Researcher: An arginine stands out at this site, on a loop just past a short, largely hydrophobic strand. The target is TnpB, an IS66 family insertion sequence accessory protein from a Polyangiaceae bacterium, and the binder is a nanobody.

Target sequence: MLDLFIPRQINKVLIYPKPISMRWGTTRLRSFCADTLGVEPQPDMAFLFTNKKQDTLLLYLVSEDGDQTLMKKLDRGAFMVPTAQPDGPPFVSVRRSALSKLFR

Starting nanobody: EVQLQASGGGFVQPGGSLRLSCAASGATSSLLLAGWFRQAPGKEREFVSAIIPGGSEIHYYADSVKGRFTISRDNSKNTVYLQMNSLRAEDTATYYCAWGDEYSYGSDYDYWGQGTQVTVSS

This is the structural model for those sequences.
């Protein structure tokens, strides 16, 4: 079971279904969300990213006092990346309750 | 089971407006994502717009309709609307509403309406 800390105020998680560098900082992540995903980060949402191997998760979120990232490296298994529709938004939106289904 | 009823289509001149409605009924408590798609005869179905609920509601539009179409939903959250302004001949299509369940993988839409015809003609 995937054990990923998500603050209580988060009610939706936006998953980018393509790999990114796990070395991106908050400035790069914020601009990526706004410019590429078309979603300005808000306190009730979190953004979830992974690497090519899908063994590292990067959670990006904003709060009243700044931006945060949380990185989780899986010892075994892989994060199960959902498939976005080819002609729709470049992300997949899930409720926080569905996150546990994203582990293989 | 969830059933969707799309309505509001019709014939309109270029530059005109229409408002489409999509009402969901049945076991609707797990519905999360709603969207509009369209299909012209002989063409592939294409994405038009989506709405993702929450305190910070997300409205997403295909490039071809940005600035002309507005997606919204009612207070009960069981009806979604598409306001279509500045309509063009290329907007002529059957418009389908679709809803995704919280257990689908996000942009997968589990339930589809029968569609409503929009015809933009001089």
């Amino acid at each position: 079971m995937l054990d990923l800390f998500i603050p209580r105020q988060i009610n939706k998680v936006l998953i980018y279904p393509k790999p990114i560098s796990m070395r991106w900082g908050t400035t790069r992540l914020r601009s990526f969300c706004a410019d590429t995903l078309g979603v300005e980060p808000q306190p009730d949402m979190a953004f979830l990213f992974t690497n090519k191997k899908q063994d590292t998760l990067l959670l990006y979120l904003v709060s009243e006092d700044g931006d945060q990232t949380l990185m989780k490296k899986l010892d075994r298994g892989a994060f199960m990346v959902p498939t976005a529709q080819p002609d729709g938004p470049p992300f997949v939106s899930v409720r926080r309750s569905a996150l546990s289904k994203l582990f293989r | 089971e969830v059933q969707l009823q799309a309505s509001g289509g019709g014939f309109v001149q270029p530059g005109g407006s229409l408002r489409l409605s999509c009402a969901a009924s049945g076991a609707t408590s797990s519905l999360l994502l709603a969207g509009w798609f369209r299909q012209a005869p002989g063409k592939e179905r294409e994405f038009v717009s989506a709405i993702i609920p929450g305190g910070s509601e997300i409205h997403y539009y295909a490039d071809s309709v940005k600035g002309r179409f507005t997606i919204s939903r009612d207070n009960s959250k069981n009806t979604v609307y598409l306001q279509m302004n500045s309509l063009r001949a290329e907007d002529t299509a059957t418009y389908y509403c679709a809803w995704g369940d919280e257990y689908s993988y996000g942009s997968d839409y589990d339930y589809w309406g029968q569609g409503t015809q929009v015809t933009v003609s001089s």

Modeller: That arginine is Arg95, numbering sequentially along each chain rather than by an antibody scheme. All structures here are predictions, and every verdict on binding is computed from them, not measured. Each mutant is compared with the parent, the best design up to that point.

Researcher: What does L32Y do, in the binder's CDR1?

Modeller: It is predicted to strengthen binding greatly. Leu32 rests against the target's Val94 and Arg95. Tyrosine keeps that packing, extends it to Ser93 and hydrogen-bonds to that serine. A broad ring with a polar tip seems to suit this partly polar surface. This mutant becomes the parent.

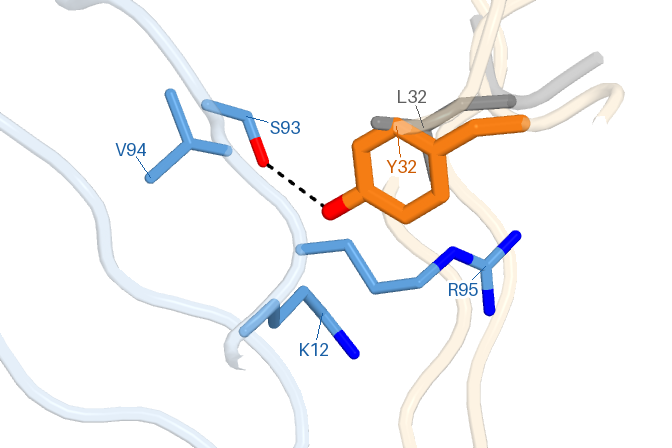
L32Y beside Ser93, Val94 and Arg95, with the old side chain gray, the new one orange and target residues blue. Here and below, any dashes link polar atoms that lie close in one sampled model; the description keeps to bonds found in a majority of the models.

Researcher: And I52F+S107R, in CDR2 and CDR3?

Modeller: That ranks far worse. In the parent, Ile52 nestles against the target's Lys12, Phe91 and Ser93, while Ser107 lies against Gln85 with a backbone hydrogen bond. The mutant has no reliable modelled placement, so its contacts cannot be read, and either change could be responsible.

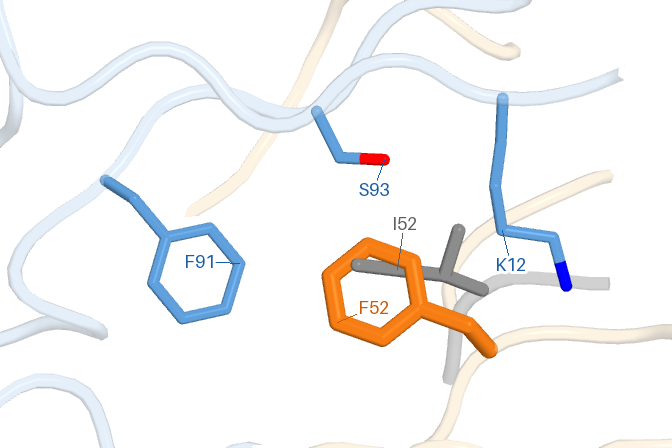
I52F with the target's Lys12, Phe91 and Ser93.

Researcher: What about Y32E?

Modeller: Binding is predicted to weaken. Glutamate stays against the target's Arg95 and forms a salt bridge with it, but gives up Ser93 and Val94. The charge pair apparently cannot replace tyrosine's hold on the strand.

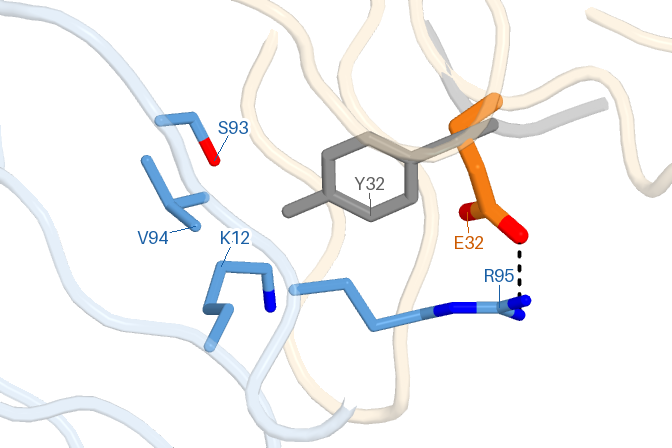
Y32E near the target's Ser93, Val94 and Arg95.

Researcher: How does I52S fare?

Modeller: It is predicted to bind much more weakly, and no dependable pose emerges. Serine is small and polar, so it probably cannot supply isoleucine's packing against the target's Phe91 and the hydrocarbon stem of Lys12.

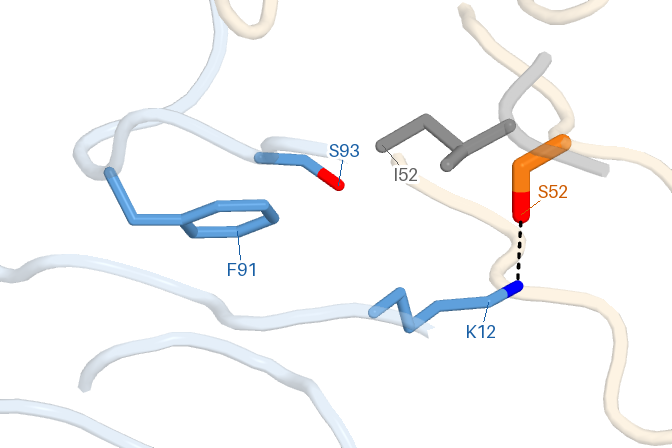
I52S alongside the target's Lys12, Phe91 and Ser93.

Researcher: Take E102R+S107Y, both in CDR3.

Modeller: The pair is predicted to diminish binding. The binder's Glu102 has a salt bridge to the target's Arg95, and arginine replaces it with a close approach of like charges. Tyr107 lies against the target's Ala84, Gln85 and Pro89 but lacks serine's backbone hydrogen bond, and Ile52 loses touch with Lys12. Repulsion is a plausible cause, though the changes are not separated.

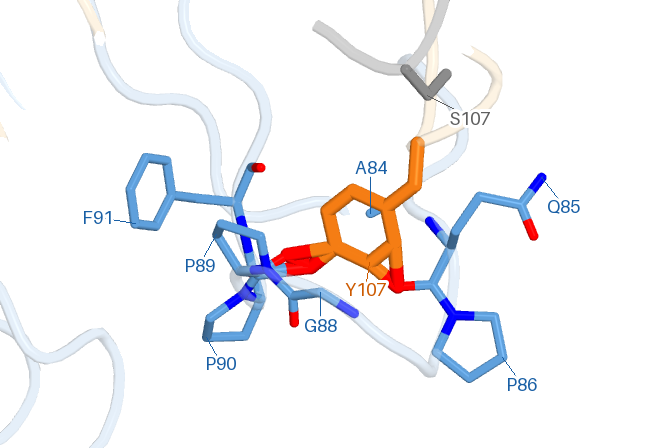
S107Y by the target loop containing Ala84, Gln85 and Pro89.

Researcher: What happens with Y32T?

Modeller: This mutant ranks worse. Threonine has a hydroxyl, but seems too short to reach the target's Ser93, and contacts only Arg95. The binder's Pro53 also loses its backbone hydrogen bond to Lys12. Tyr105 gains packing on the target's Val92 and Val94, evidently without making up the difference.

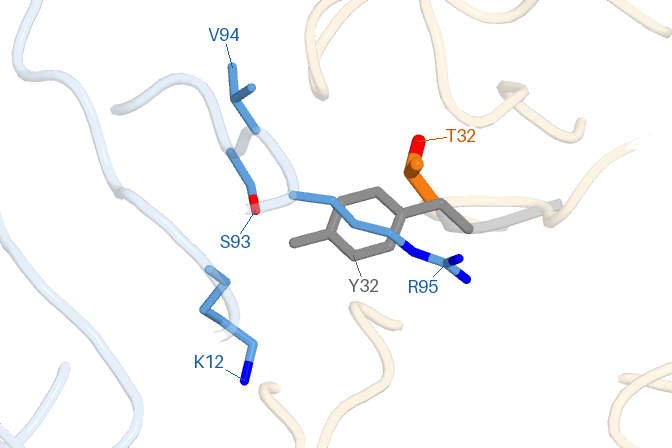
Y32T with the target's Ser93, Val94 and Arg95.

Researcher: And S56N+Y103L?

Modeller: Predicted binding is about the same. In CDR2, Asn56 preserves serine's hydrogen bonds to the target's Lys12 and Asp44 and its contact with Gln42. In CDR3, Leu103 leans on the target's helical Ala98 and Lys101, as tyrosine does. Each replacement seems able to do the old job, and the parent stays.

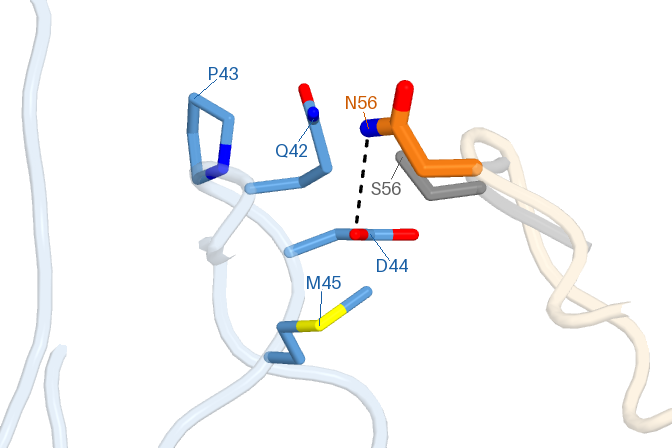
S56N next to the target's Gln42 and Asp44.

Researcher: What comes of G54L+Y103F?

Modeller: It ranks roughly level with the parent. Gly54, in CDR2, only grazes the target, whereas leucine meets Asn11 and Arg95 and makes a backbone hydrogen bond to Lys12. Phe103 trades packing on the target's helix for a backbone bond to Lys101. Meanwhile the binder's Leu31 and Gly55 lose backbone bonds to Arg95 and Asp44, respectively, so gains and losses may cancel.

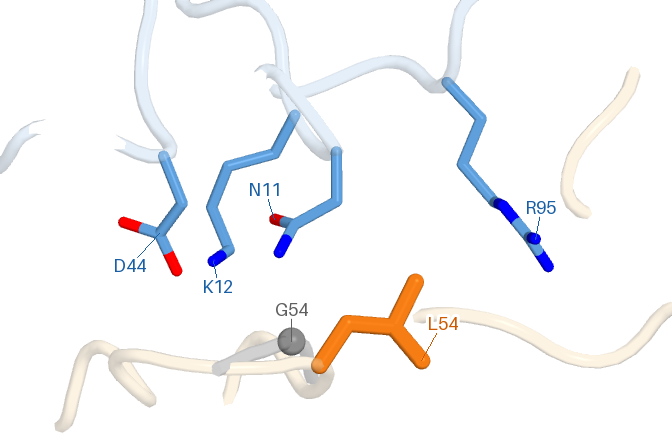
G54L among the target's Asn11, Lys12, Asp44 and Arg95.

Researcher: How about S107T alone?

Modeller: Predicted binding hardly moves. Threonine sits against the target's Ala84 and Gln85 without serine's backbone hydrogen bond, which suggests that bond is dispensable.

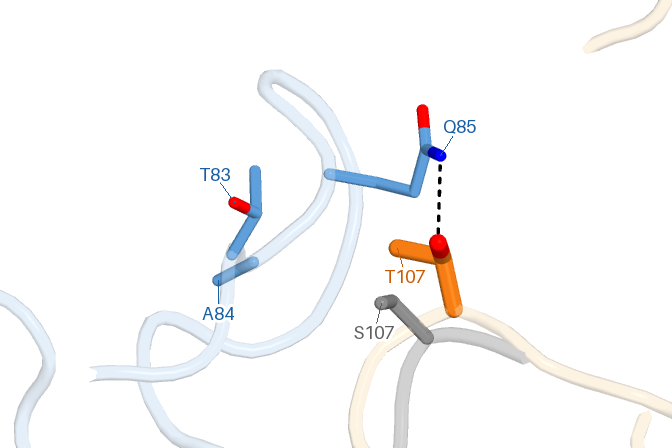
S107T beside the target's Ala84 and Gln85.

Researcher: And the combination G55L+S107T?

Modeller: It ranks about the same as the parent. In CDR2, Leu55 retains glycine's backbone hydrogen bond to the target's Asp44 and adds side-chain contact there, though a hydrocarbon offers a carboxylate little. Thr107 now only brushes Thr83, so its hold on that target loop looks loose.

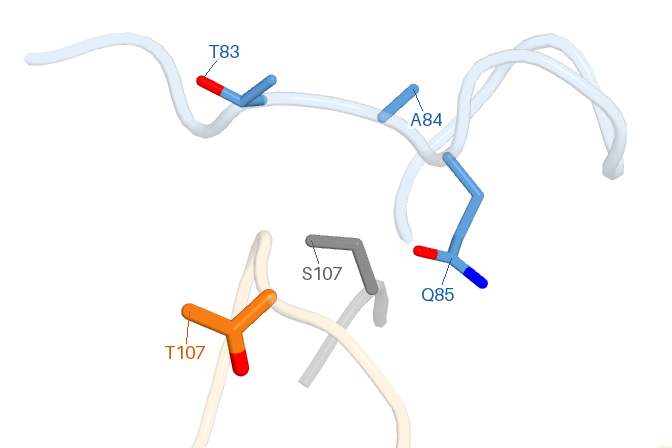
S107T, from G55L+S107T, near the target's Thr83, Ala84 and Gln85.

Researcher: What does Y32D give?

Modeller: The mutant is predicted to bind more weakly. Like glutamate, aspartate forms a salt bridge with the target's Arg95 while abandoning Ser93 and Val94. The binder's Leu31 also loses its backbone bond to Arg95. Matching the charge again appears less useful than covering the strand.

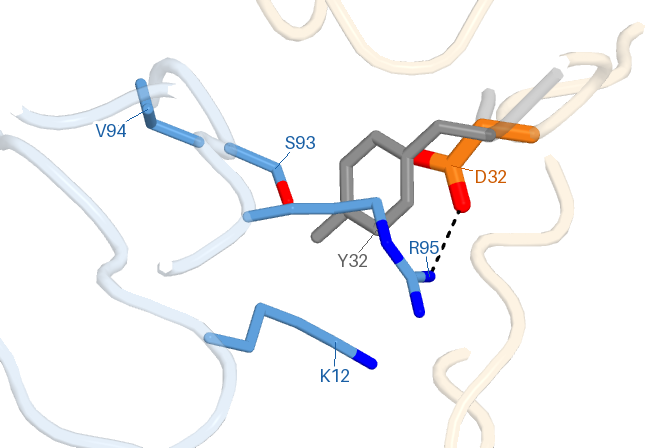
Y32D facing the target's Ser93, Val94 and Arg95.

Researcher: Consider Y32I+G54R.

Modeller: Together they are predicted to weaken binding sharply. Ile32 touches only the target's Arg95. Arg54 makes a backbone hydrogen bond to Lys12 but brings its positive charge close to Arg95. The binder also loses backbone bonds from Leu31 to Arg95, Pro53 to Lys12 and Gly55 to Asp44. Lost strand contact and repulsion may both contribute, in unknown shares.

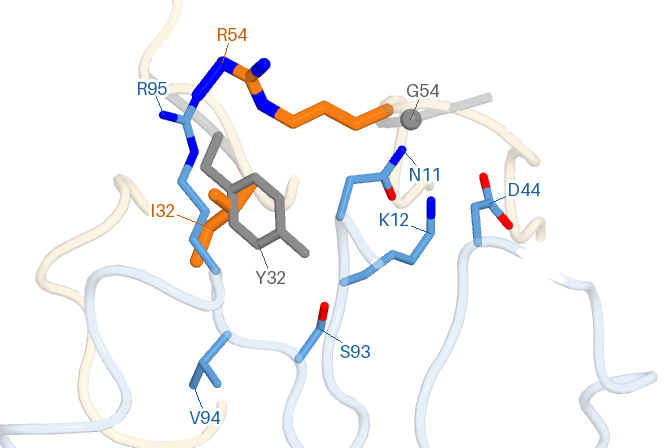
Y32I+G54R with the target's Lys12, Asp44, Ser93, Val94 and Arg95.

Researcher: What about Y109G, in CDR3?

Modeller: Predicted binding is essentially unchanged. Tyr109 merely skims the target's Gln85, and glycine makes no lasting contact. Packing of the binder's Glu102 on Arg95 and Ser107 on Gln85 also drops away, at no evident cost. This ring seems peripheral to the interface.

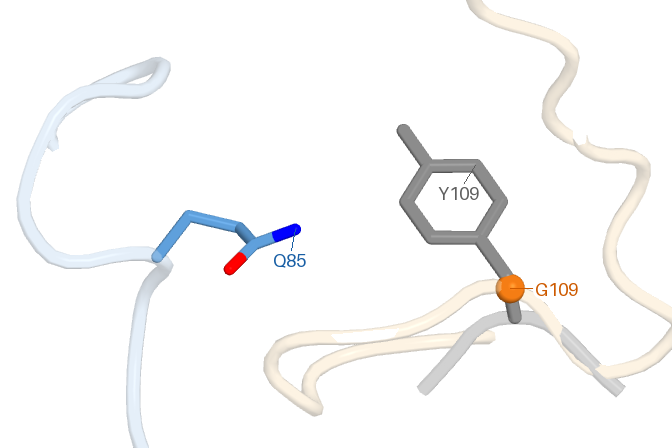
Y109G near the target's Gln85.

Researcher: And S104Q+Y105L, in the same loop?

Modeller: That ranks on a par with the parent. Ser104 has scant contact with the target, and glutamine has none that persists. Tyr105 rests on the target's Lys101 and Leu102, while leucine keeps Leu102 and exchanges Lys101 for Pro82. Ser107 slips off Gln85. An aliphatic side chain appears adequate on this hydrophobic patch.

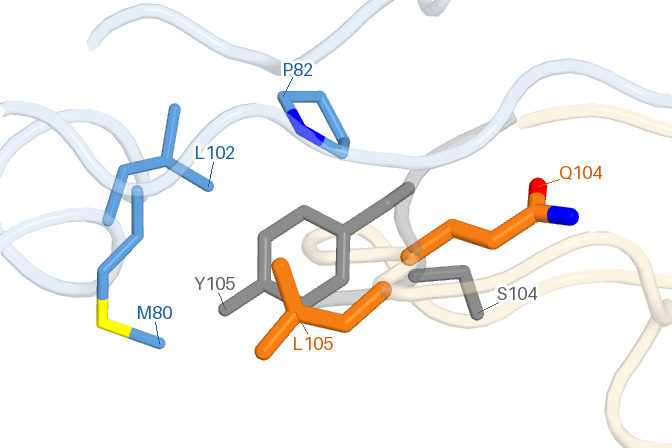
S104Q+Y105L by the target's Met80, Pro82 and Leu102, with the old binder laid onto the new pose.

Researcher: How does I52Y do?

Modeller: It is predicted to diminish binding severely, leaving no trustworthy pose. A ring may be too bulky for isoleucine's place against the target's Lys12, Phe91 and Ser93. Since serine also ranks far worse, and so does the mutant containing phenylalanine, I infer that this spot needs both hydrophobic character and a close fit.

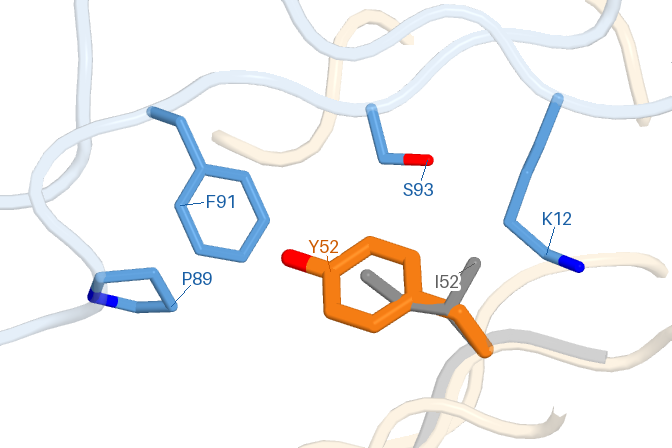
I52Y with the target's Lys12, Pro89, Phe91 and Ser93.

Researcher: What is the outcome for L31Q+Y32F, both in CDR1?

Modeller: Binding is predicted to weaken. Gln31 keeps leucine's backbone hydrogen bond to the target's Arg95. Phe32, however, cannot hydrogen-bond to Ser93 through its side chain, and makes no consistent target contact at all. Tyrosine's hydroxyl may therefore hold the ring in place, although an effect of L31Q cannot be excluded.

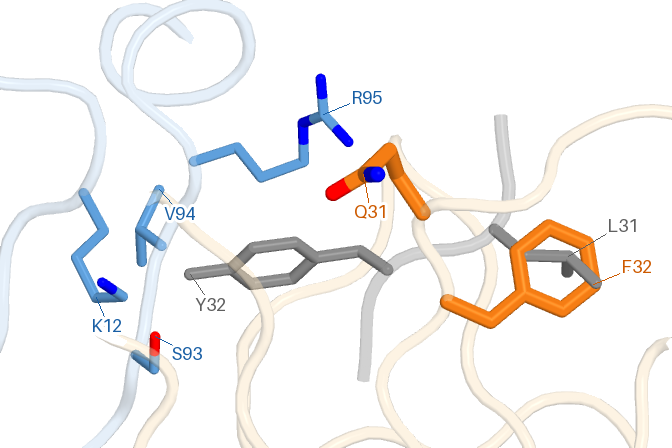
L31Q+Y32F near the target's Ser93, Val94 and Arg95.

Researcher: And G55L+G106A?

Modeller: There is no real shift in predicted binding. Leu55 again lies against the target's Asp44 with the backbone bond intact. In CDR3, Gly106 hardly reaches the target's Val92 and Ser93, and alanine finds no stable contact, while Ser107 stops packing on Gln85. Neither added side chain seems to find a useful partner.

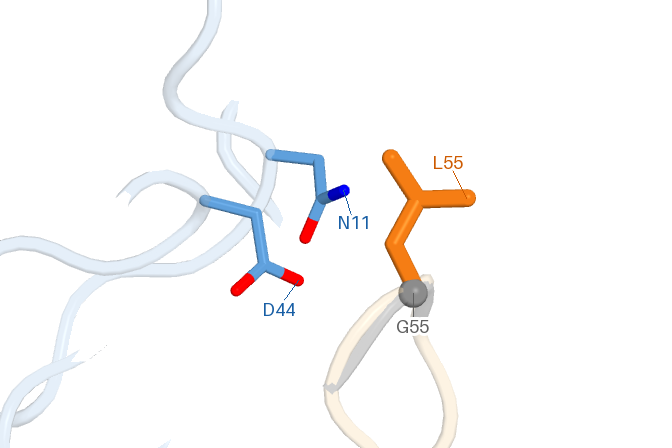
G55L beside the target's Asn11 and Asp44.

Researcher: What does G106S+S107N do?

Modeller: It is predicted to boost binding, and becomes the parent. Ser106 only brushes the target's Thr83 and Val92. Asn107 leaves Gln85 to hydrogen-bond with the backbone of Phe91 and sit against Val92; an amide is well suited to pairing with exposed main chain. The binder's Tyr105 gains packing on Ile15 and a hydrogen bond to the Met80 backbone. Tyr103 swaps packing on Lys101 for a backbone bond, and Leu31 loses its bond to Arg95. CDR3 seems to seat better overall, but neither change can be credited alone.

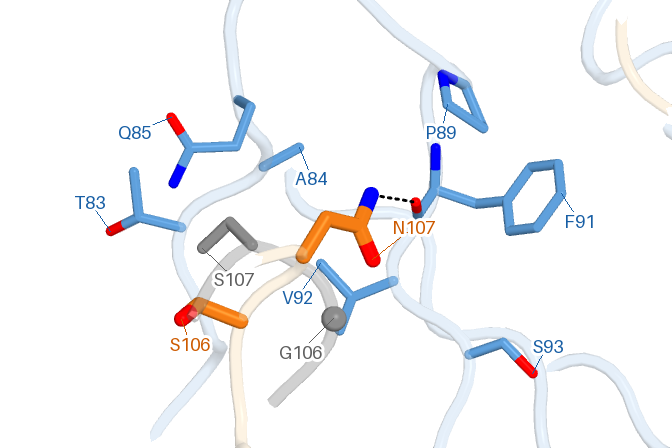
G106S+S107N with the target's Thr83, Gln85, Phe91 and Val92.

Researcher: Which design is best overall?

Modeller: The one carrying L32Y+G106S+S107N. It ranks far better than the start, with moderate confidence in its predicted interface.

Final nanobody: EVQLQASGGGFVQPGGSLRLSCAASGATSSLYLAGWFRQAPGKEREFVSAIIPGGSEIHYYADSVKGRFTISRDNSKNTVYLQMNSLRAEDTATYYCAWGDEYSYSNDYDYWGQGTQVTVSS

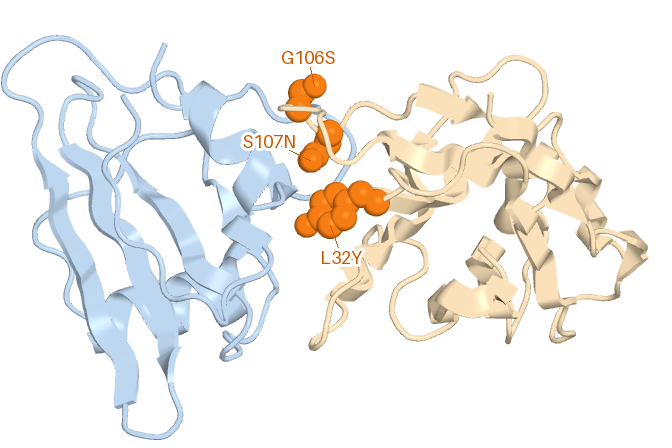
The final complex, with the target pale blue, the binder pale orange and side chains differing from the start as orange spheres.

Researcher: So what does this target want from a binder?

Modeller: The predictions favor a grip on the target's stretch from Phe91 to Arg95. At binder position 32 they favor tyrosine, which spans Ser93 to Arg95 and supplies a hydrogen bond. At 52 they favor isoleucine, compact and hydrophobic against Lys12 and Phe91. In CDR3 they favor Ser106 with Asn107, whose amide reaches the Phe91 backbone, alongside a large hydrophobic residue at 105 and Glu102 opposite Arg95.

Around that core, a small polar residue at binder position 56 hydrogen-bonds to the target's Asp44. The binder's Ile58 covers Leu14, Val39 and Met45, and its framework residues Phe47 and Tyr60 lie on the loop around Pro89, though no mutant tests these three. Binder positions 55, 103, 104 and 109 look tolerant of the substitutions tried.

The predictions argue against short or acidic replacements for Tyr32, and against serine or aromatic rings at 52. Less firmly, because those changes come in pairs, they also discourage removing Tyr32's hydroxyl or placing arginine at binder position 54 or 102, close to the target's Arg95.